The surface this antibody Fv covered ran across several strands of a small bacterial DUF1653 domain-containing protein and out onto the neighboring loops. It offered a mix of aromatic rings, basic side chains and acidic ones. Nothing was measured in a lab: all the structures and effects described here were computed.

The target: MQLGIYRHYKGREYLVIGIAKYEENLEDMVIYQALYDDYTLWARKREVFEEQVDIPEAGYSGPRFQFVRPFTPEDLVAHPQALWTAR

The starting design: VH: EVQLVESGGGLVKPGGSLRLSCAASGFTDGSGIMHWVRQAPGKGLEWVSSIGSSGSYTYYADSVKGRFTISRDNSGNSLFLQMNSLRVEDTAVYYCARTSVSYDDGSPSLVLDNWGQGTLVTVSS VL: QSVLTQTPSASGTPGQRVTISCSGSRSNKYISIGYWFQQFPGAAPQLLIYRSDSRPSGVPARFSGSKSDTSASLAISGLRSEDEAHYYCAARDSRLNKWVFGGGTKVTVL

Predicted complex (target, then binder):
């Protein structure tokens, strides 16, 4: 799974920070941050995050979240609350 | 299809007790946050209590703390509300409700989308 | 305890647009506003709008929601006689795991 900026099919963007294990069942959880409003940090089951969707009412068929690009230092100007470090 | 059916409502005198039940069926995942929401005659909705999917975390409206106890039996897909020290202002239709999580949006949301038909509790002398 | 204020009633003729406001709670990372429920007489409430502007599957597009910093709004465009019901806004506090409902708005179709 590539880390960086992903676009949800509804247009909003998120920063994928990494994958964590859920301690009770060792399930992979995608850790990602909204790049809007309050920059909320979320966790979602990896298989749900990576799923393909068919949304007839939106005329969309494809990944729910599409990788856009790696997060860069320039992106911190637009998103100063992003939980990102240069590496 | 999800169905929630409340029972145990009835007429009780002030200071009395009642125990409400909610039987849940049609779940494929068997879990979720469960709620009691009440509506006094001719009035609006009032949240009463919630219980987490494991049953370990419980939350109460200030108006019922110390008098009401929410519980669940996940093996029987049942939700309960023990109501003690009942008052006239507790008179209401009591709805059982279940929260699911919507993952359609990029930011998940709680969705209070399953409701029972309610059971009437009347507290009167 | 938070209080959400709605006007008690609103009315319109078929085809008109009706807007209902809900105020009294500030949106932030802990407080989610813009939940709306529809309730017909003698029936349980049904979720109409969540997260200010999202519709559950099966809710017609003529129902729409919006928010500002301190209020949420529900609009019913193309009003129909079957829209005559009570409408409740709600907010959730994720720190305290509490919900609060507004007092309700009765929509009458003339």

Numbering runs sequentially along each chain, without an antibody numbering scheme. Binder residues are marked VH or VL, and unmarked residues belong to the target.

At the start, CDR-H3 supplied most of the interface. VH Asp104 and VH Asp105 formed salt bridges with Lys10, and the former also reached Arg64. The loop's backbone made hydrogen bonds to residues including His8 and Arg44, while VH Ser107 and VH Pro108 rested on Trp42. In CDR-L1, VL Lys29 lay against Asp38. This design served as the initial running best, and each mutant was built from and compared with the running best of the moment.

The first mutant, VH S102Y in CDR-H3, reduced predicted binding. The serine had no steady contact with the target, and with tyrosine the complex could not be modelled confidently. No lost contact explained this, though the large ring may have disturbed the loop's shape.

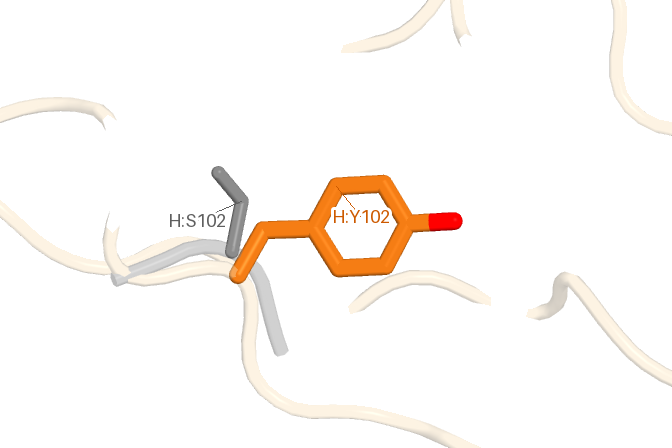
VH S102Y, with the old side chain in gray and the new one in orange; target residues, blue in these close-ups, are too distant to appear here. Dashes in these pictures mark polar contacts in a single prediction; the text goes by what most predictions agree on, which may be fewer bonds.

VH G106E, further along that loop, reduced predicted binding sharply. The glycine's backbone had hydrogen-bonded to His8, Tyr32 and Arg44, whereas the glutamate version had no reliable placement on the target. A backbone held so close may have left little room for a side chain.

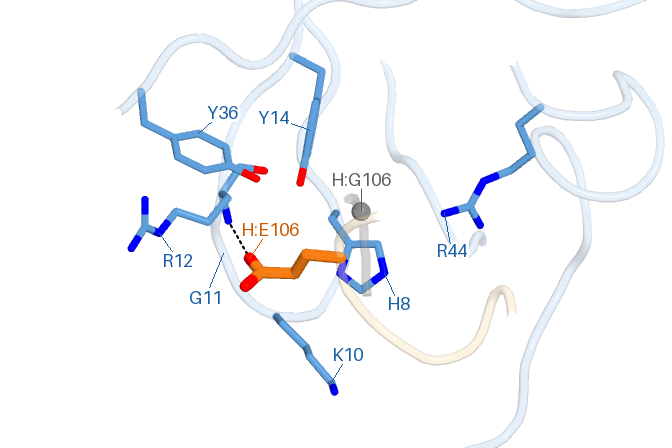
VH G106E among target residues including His8, Lys10, Arg12 and Arg44.

With VL G34S in CDR-L1, predicted binding improved greatly. The glycine had made no lasting contact, but the serine sat against Asp37, and the binder shifted on the target. VH Tyr103 let go of Arg44 and Val48, while VH Val101 settled onto Trp42, VH Asp104 packed against Lys10, and VH Asp105 gained a backbone hydrogen bond to His8. The benefit probably owed more to this reseating than to one small side chain's contact. The mutant became the running best.

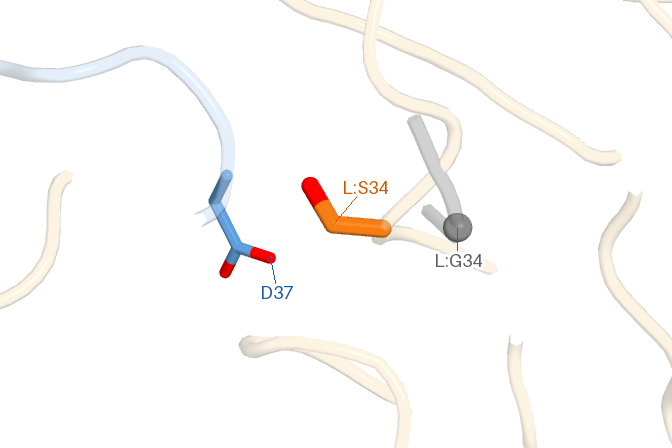
VL G34S beside Asp37, with the old binder laid onto the new pose.

VL P56A left predicted binding essentially unchanged. Neither proline nor alanine engaged the target from this CDR-L2 position, and the proline stayed.

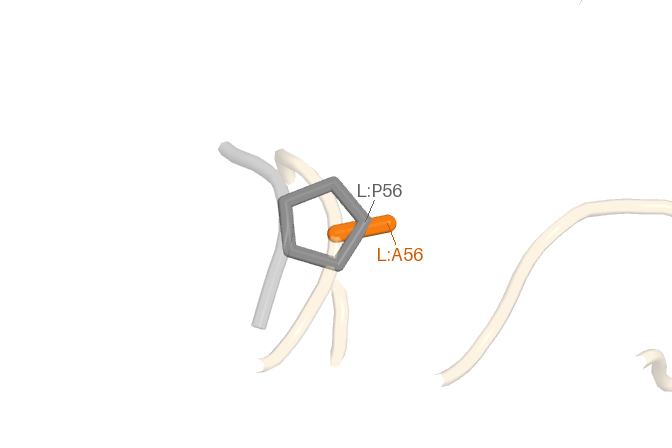
VL P56A, with no target residue near enough to draw.

Back in CDR-H3, VH D105I brought a large reduction in predicted binding. In the shifted pose, the aspartate had hydrogen-bonded through its backbone to His8 and Arg64, and had both packed against and hydrogen-bonded to Tyr9. Isoleucine gave no dependable model of the complex. A branched, greasy side chain was presumably a poor fit for this polar spot beside basic residues.

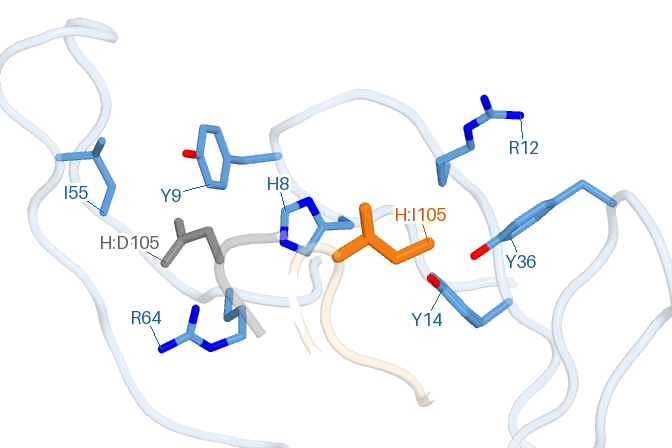
VH D105I near His8, Tyr9 and Arg64, with the mutant laid onto the earlier design's pose.

VH G106E was then tried on the new running best, and predicted binding was again greatly reduced. The glycine by now kept only its backbone hydrogen bond to Arg44, yet glutamate still left the binder's position uncertain.

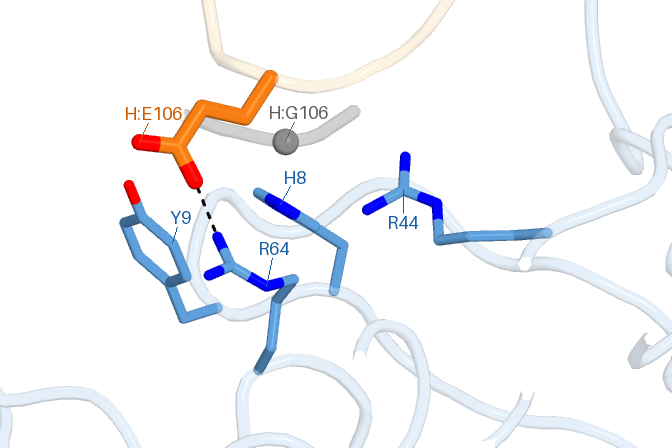
VH G106E with His8, Tyr9, Arg44 and Arg64.

VH G106A also reduced predicted binding by a wide margin. Alanine adds just a methyl group, but the pose in which the glycine bonded to Arg44 gave way to no convincing alternative. Glutamate's charge and length were therefore unlikely to be the whole problem. The loop may have needed glycine's compactness, or the backbone angles it adopts more easily than other residues.

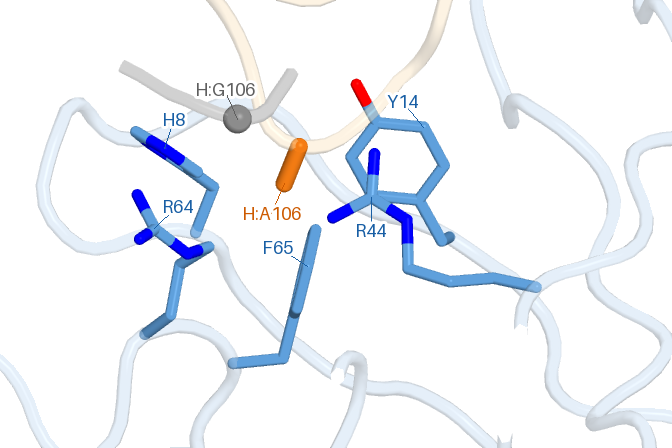
VH G106A near His8, Arg44 and Phe65, with the mutant laid onto the earlier design's pose.

For VH G106D, predicted binding was reduced, though less severely. In place of the glycine's bond to Arg44, the aspartate made a backbone hydrogen bond to His8, leaned on Tyr9 and formed a salt bridge with Arg64. VH Asp105 moved against Lys10 and lost its hydrogen bond to Tyr9, while VH Asp104 lost hold of Lys10. The new contacts may have partly offset the cost of giving up glycine, but the running best kept its VH Gly106.

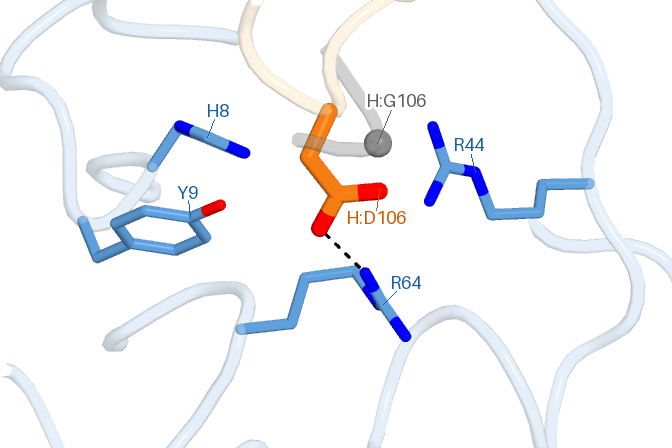
VH G106D with His8, Tyr9, Arg44 and Arg64.

The CDR-L1 replacement VL Y30F made no appreciable difference to predicted binding. Tyrosine had rested against Gln81, and phenylalanine only grazed it. The hydroxyl seemed to contribute little, and the replacement was not kept.

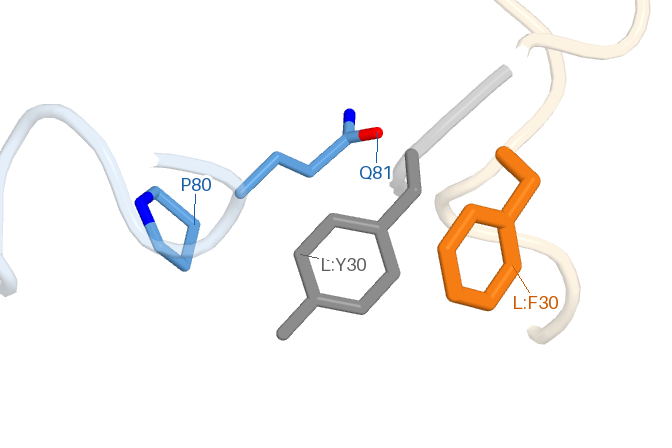
VL Y30F next to Pro80 and Gln81.

VH P108L, in CDR-H3, left predicted binding much reduced. Proline had packed on Trp42, but leucine ended up against Pro73, Leu76 and Val77, with the binder in a different pose. Proline both restrains the backbone and stacks well on aromatic rings, and leucine's hydrophobicity apparently could not stand in for those traits.

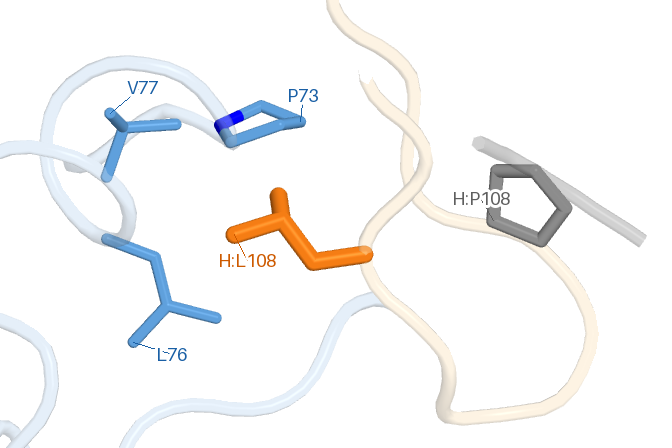
VH P108L with Pro73, Leu76 and Val77, the old binder laid onto the new pose.

After VH D105T, predicted binding was heavily reduced. The aspartate's network with His8, Tyr9 and Arg64 was replaced by no trustworthy arrangement, even though threonine can form hydrogen bonds. Like isoleucine, threonine is uncharged and branches close to the backbone, so either the missing charge or the shape could have been responsible.

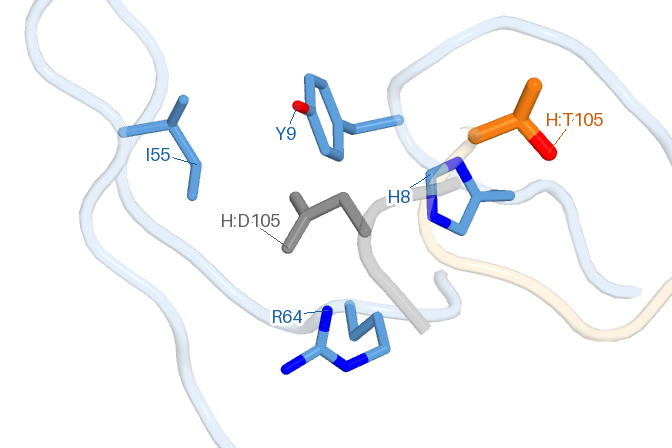
VH D105T near His8, Tyr9 and Arg64, with the mutant laid onto the earlier design's pose.

VH S107E, in the same loop, produced a large improvement in predicted binding. Serine had lain against His8 and hydrogen-bonded to Tyr14. Glutamate packed against and hydrogen-bonded to both, and added a salt bridge with Arg12. Its longer reach and negative charge appeared well matched to this group of hydrogen-bond donors.

Nearby, Lys10 traded VH Asp104 for VH Asp105, which lost its hydrogen bond to Tyr9. The same reshuffle had accompanied VH G106D, so it could hardly have decided either outcome alone. VH Glu107 joined VL Ser34 in the running best.

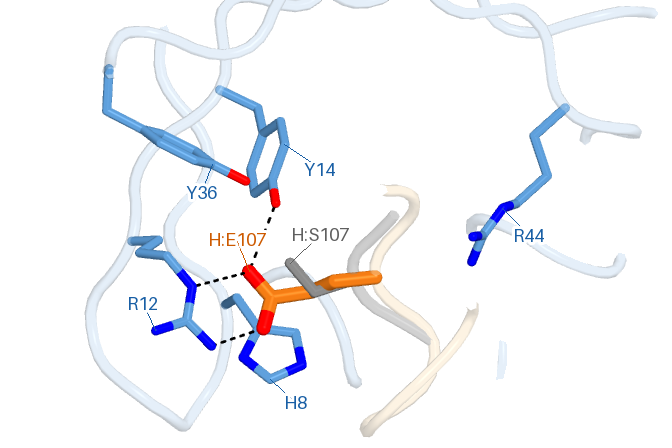
VH S107E among target residues including His8, Arg12 and Tyr14.

With VL Y30D, predicted binding stayed about where it had been. Aspartate merely brushed Gln81, where the tyrosine had packed. Since even removing the ring had so little effect, this contact looked peripheral, and the running best stood.

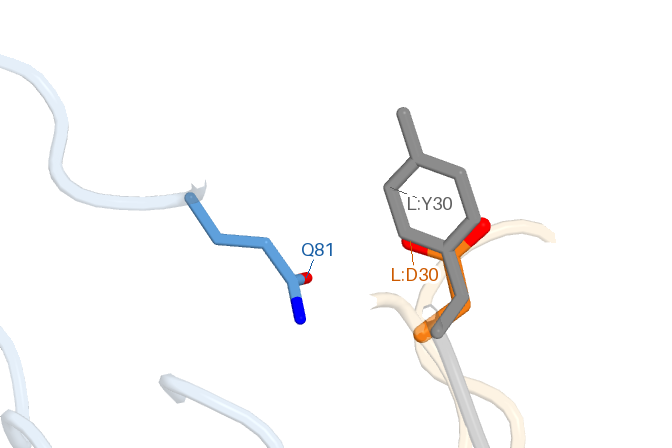
VL Y30D beside Gln81.

The CDR-H3 replacement VH S109Y improved predicted binding. Serine had scarcely reached Trp42, whereas tyrosine lay against Tyr36 and Asp37 and hydrogen-bonded to the latter. VL Arg51 also gained a hydrogen bond to Tyr36. A broad ring tipped with a hydroxyl plausibly suited a target loop that placed an aromatic residue next to an acid. This mutant took over as the running best.

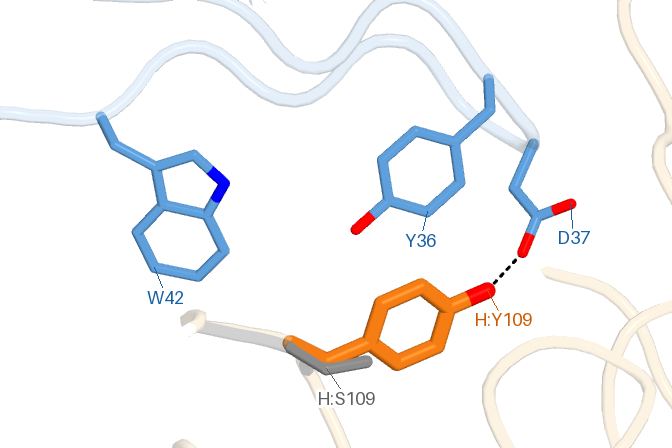
VH S109Y with Tyr36, Asp37 and Trp42.

VH P108W reduced predicted binding drastically. The proline was by then nestled against both Tyr32 and Trp42, and with tryptophan no credible pose emerged. Extra aromatic surface evidently did not make up for the proline, perhaps because the site was shaped for a small, rigid ring.

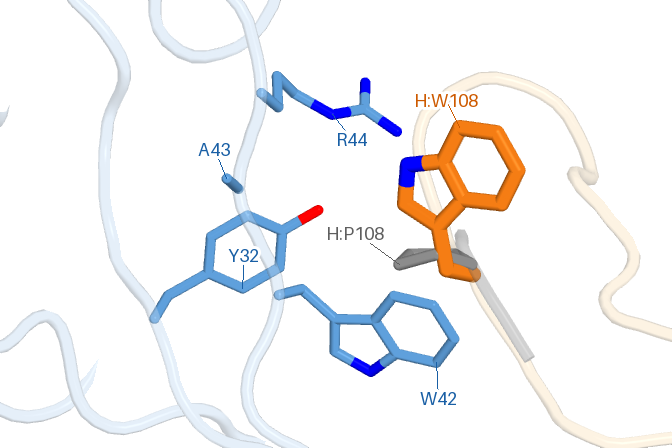
VH P108W with Tyr32, Trp42, Ala43 and Arg44.

In CDR-L2, VL R51K left predicted binding much the same. Arginine had packed against Arg12, despite their like charges, and had also packed on and hydrogen-bonded to Tyr36. Lysine stayed against Arg12 but lost Tyr36, and VH Glu107 lost its hydrogen bond to His8. Those bonds seemed individually dispensable, though with nothing gained the arginine remained.

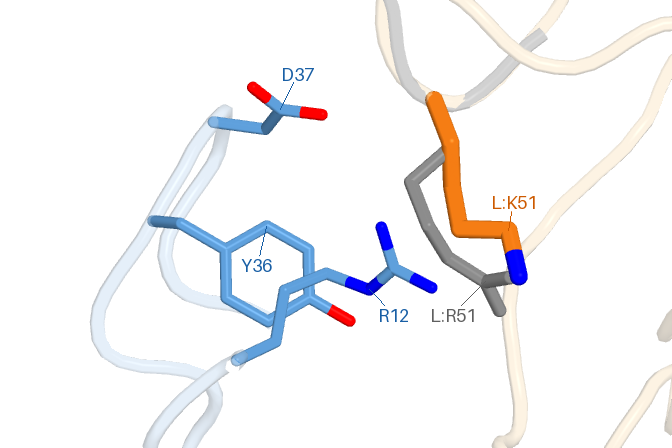
VL R51K with Arg12, Tyr36 and Asp37.

VH P108I led to steeply reduced predicted binding. The proline's contacts with Tyr32 and Trp42 vanished, and isoleucine, like leucine before it, landed on Pro73, Leu76 and Val77 in a different pose. With each larger hydrophobic residue faring badly, the proline's shape and stiffness looked more important than greasiness. The replacement was dropped.

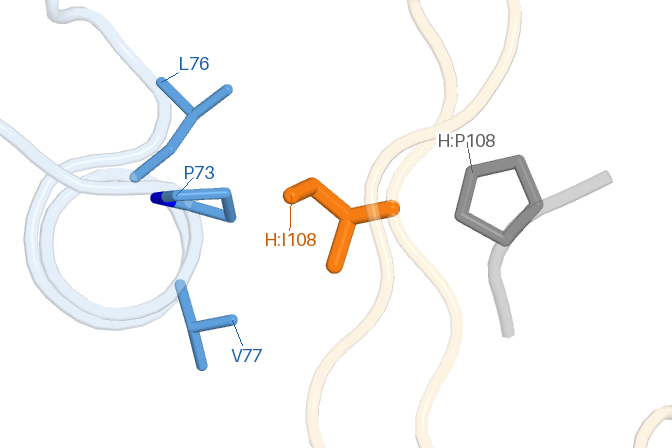
VH P108I with Pro73, Leu76 and Val77, the old binder laid onto the new pose.

The best design overall carried VL G34S, VH S107E and VH S109Y. Its predicted binding was greatly improved over the start, and its interface was modelled with confidence.

The final design: VH: EVQLVESGGGLVKPGGSLRLSCAASGFTDGSGIMHWVRQAPGKGLEWVSSIGSSGSYTYYADSVKGRFTISRDNSGNSLFLQMNSLRVEDTAVYYCARTSVSYDDGEPYLVLDNWGQGTLVTVSS VL: QSVLTQTPSASGTPGQRVTISCSGSRSNKYISISYWFQQFPGAAPQLLIYRSDSRPSGVPARFSGSKSDTSASLAISGLRSEDEAHYYCAARDSRLNKWVFGGGTKVTVL

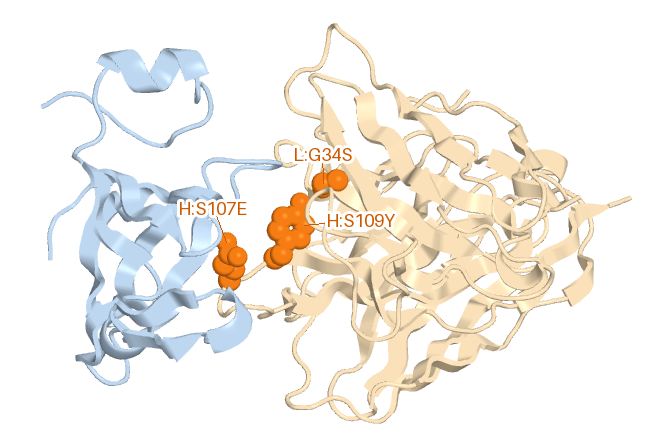
The final complex, with the target in pale blue, the binder in pale orange and the side chains that differ from the start as orange spheres.

For this target, the predictions favored an interface carried by CDR-H3 from VH position 105 to 109. That meant aspartate at VH 105 by His8, Lys10 and Arg64; glycine at VH 106, with its backbone bonded to Arg44; glutamate at VH 107 to meet His8, Arg12 and Tyr14; proline at VH 108 on Tyr32 and Trp42; and tyrosine at VH 109 against Tyr36 and Asp37. VH Val101 and VH Leu110 added hydrophobic cover on Trp42.

The light chain met the acidic loop, with VL Lys67 paired to Asp37 and VL Arg92 to Asp38, although neither was varied. Serine was favored over glycine at VL 34, probably for its effect on the pose, since its own contact with Asp37 was not evident in the final model. VL positions 30, 51 and 56 tolerated the replacements tried.

The predictions argued against tyrosine at VH 102, uncharged branched residues at VH 105, any of the tested side chains at VH 106, and larger hydrophobic residues at VH 108. They favored keeping the loop's glycine and proline in place, and using the positions beside them to match the target's charges and rings.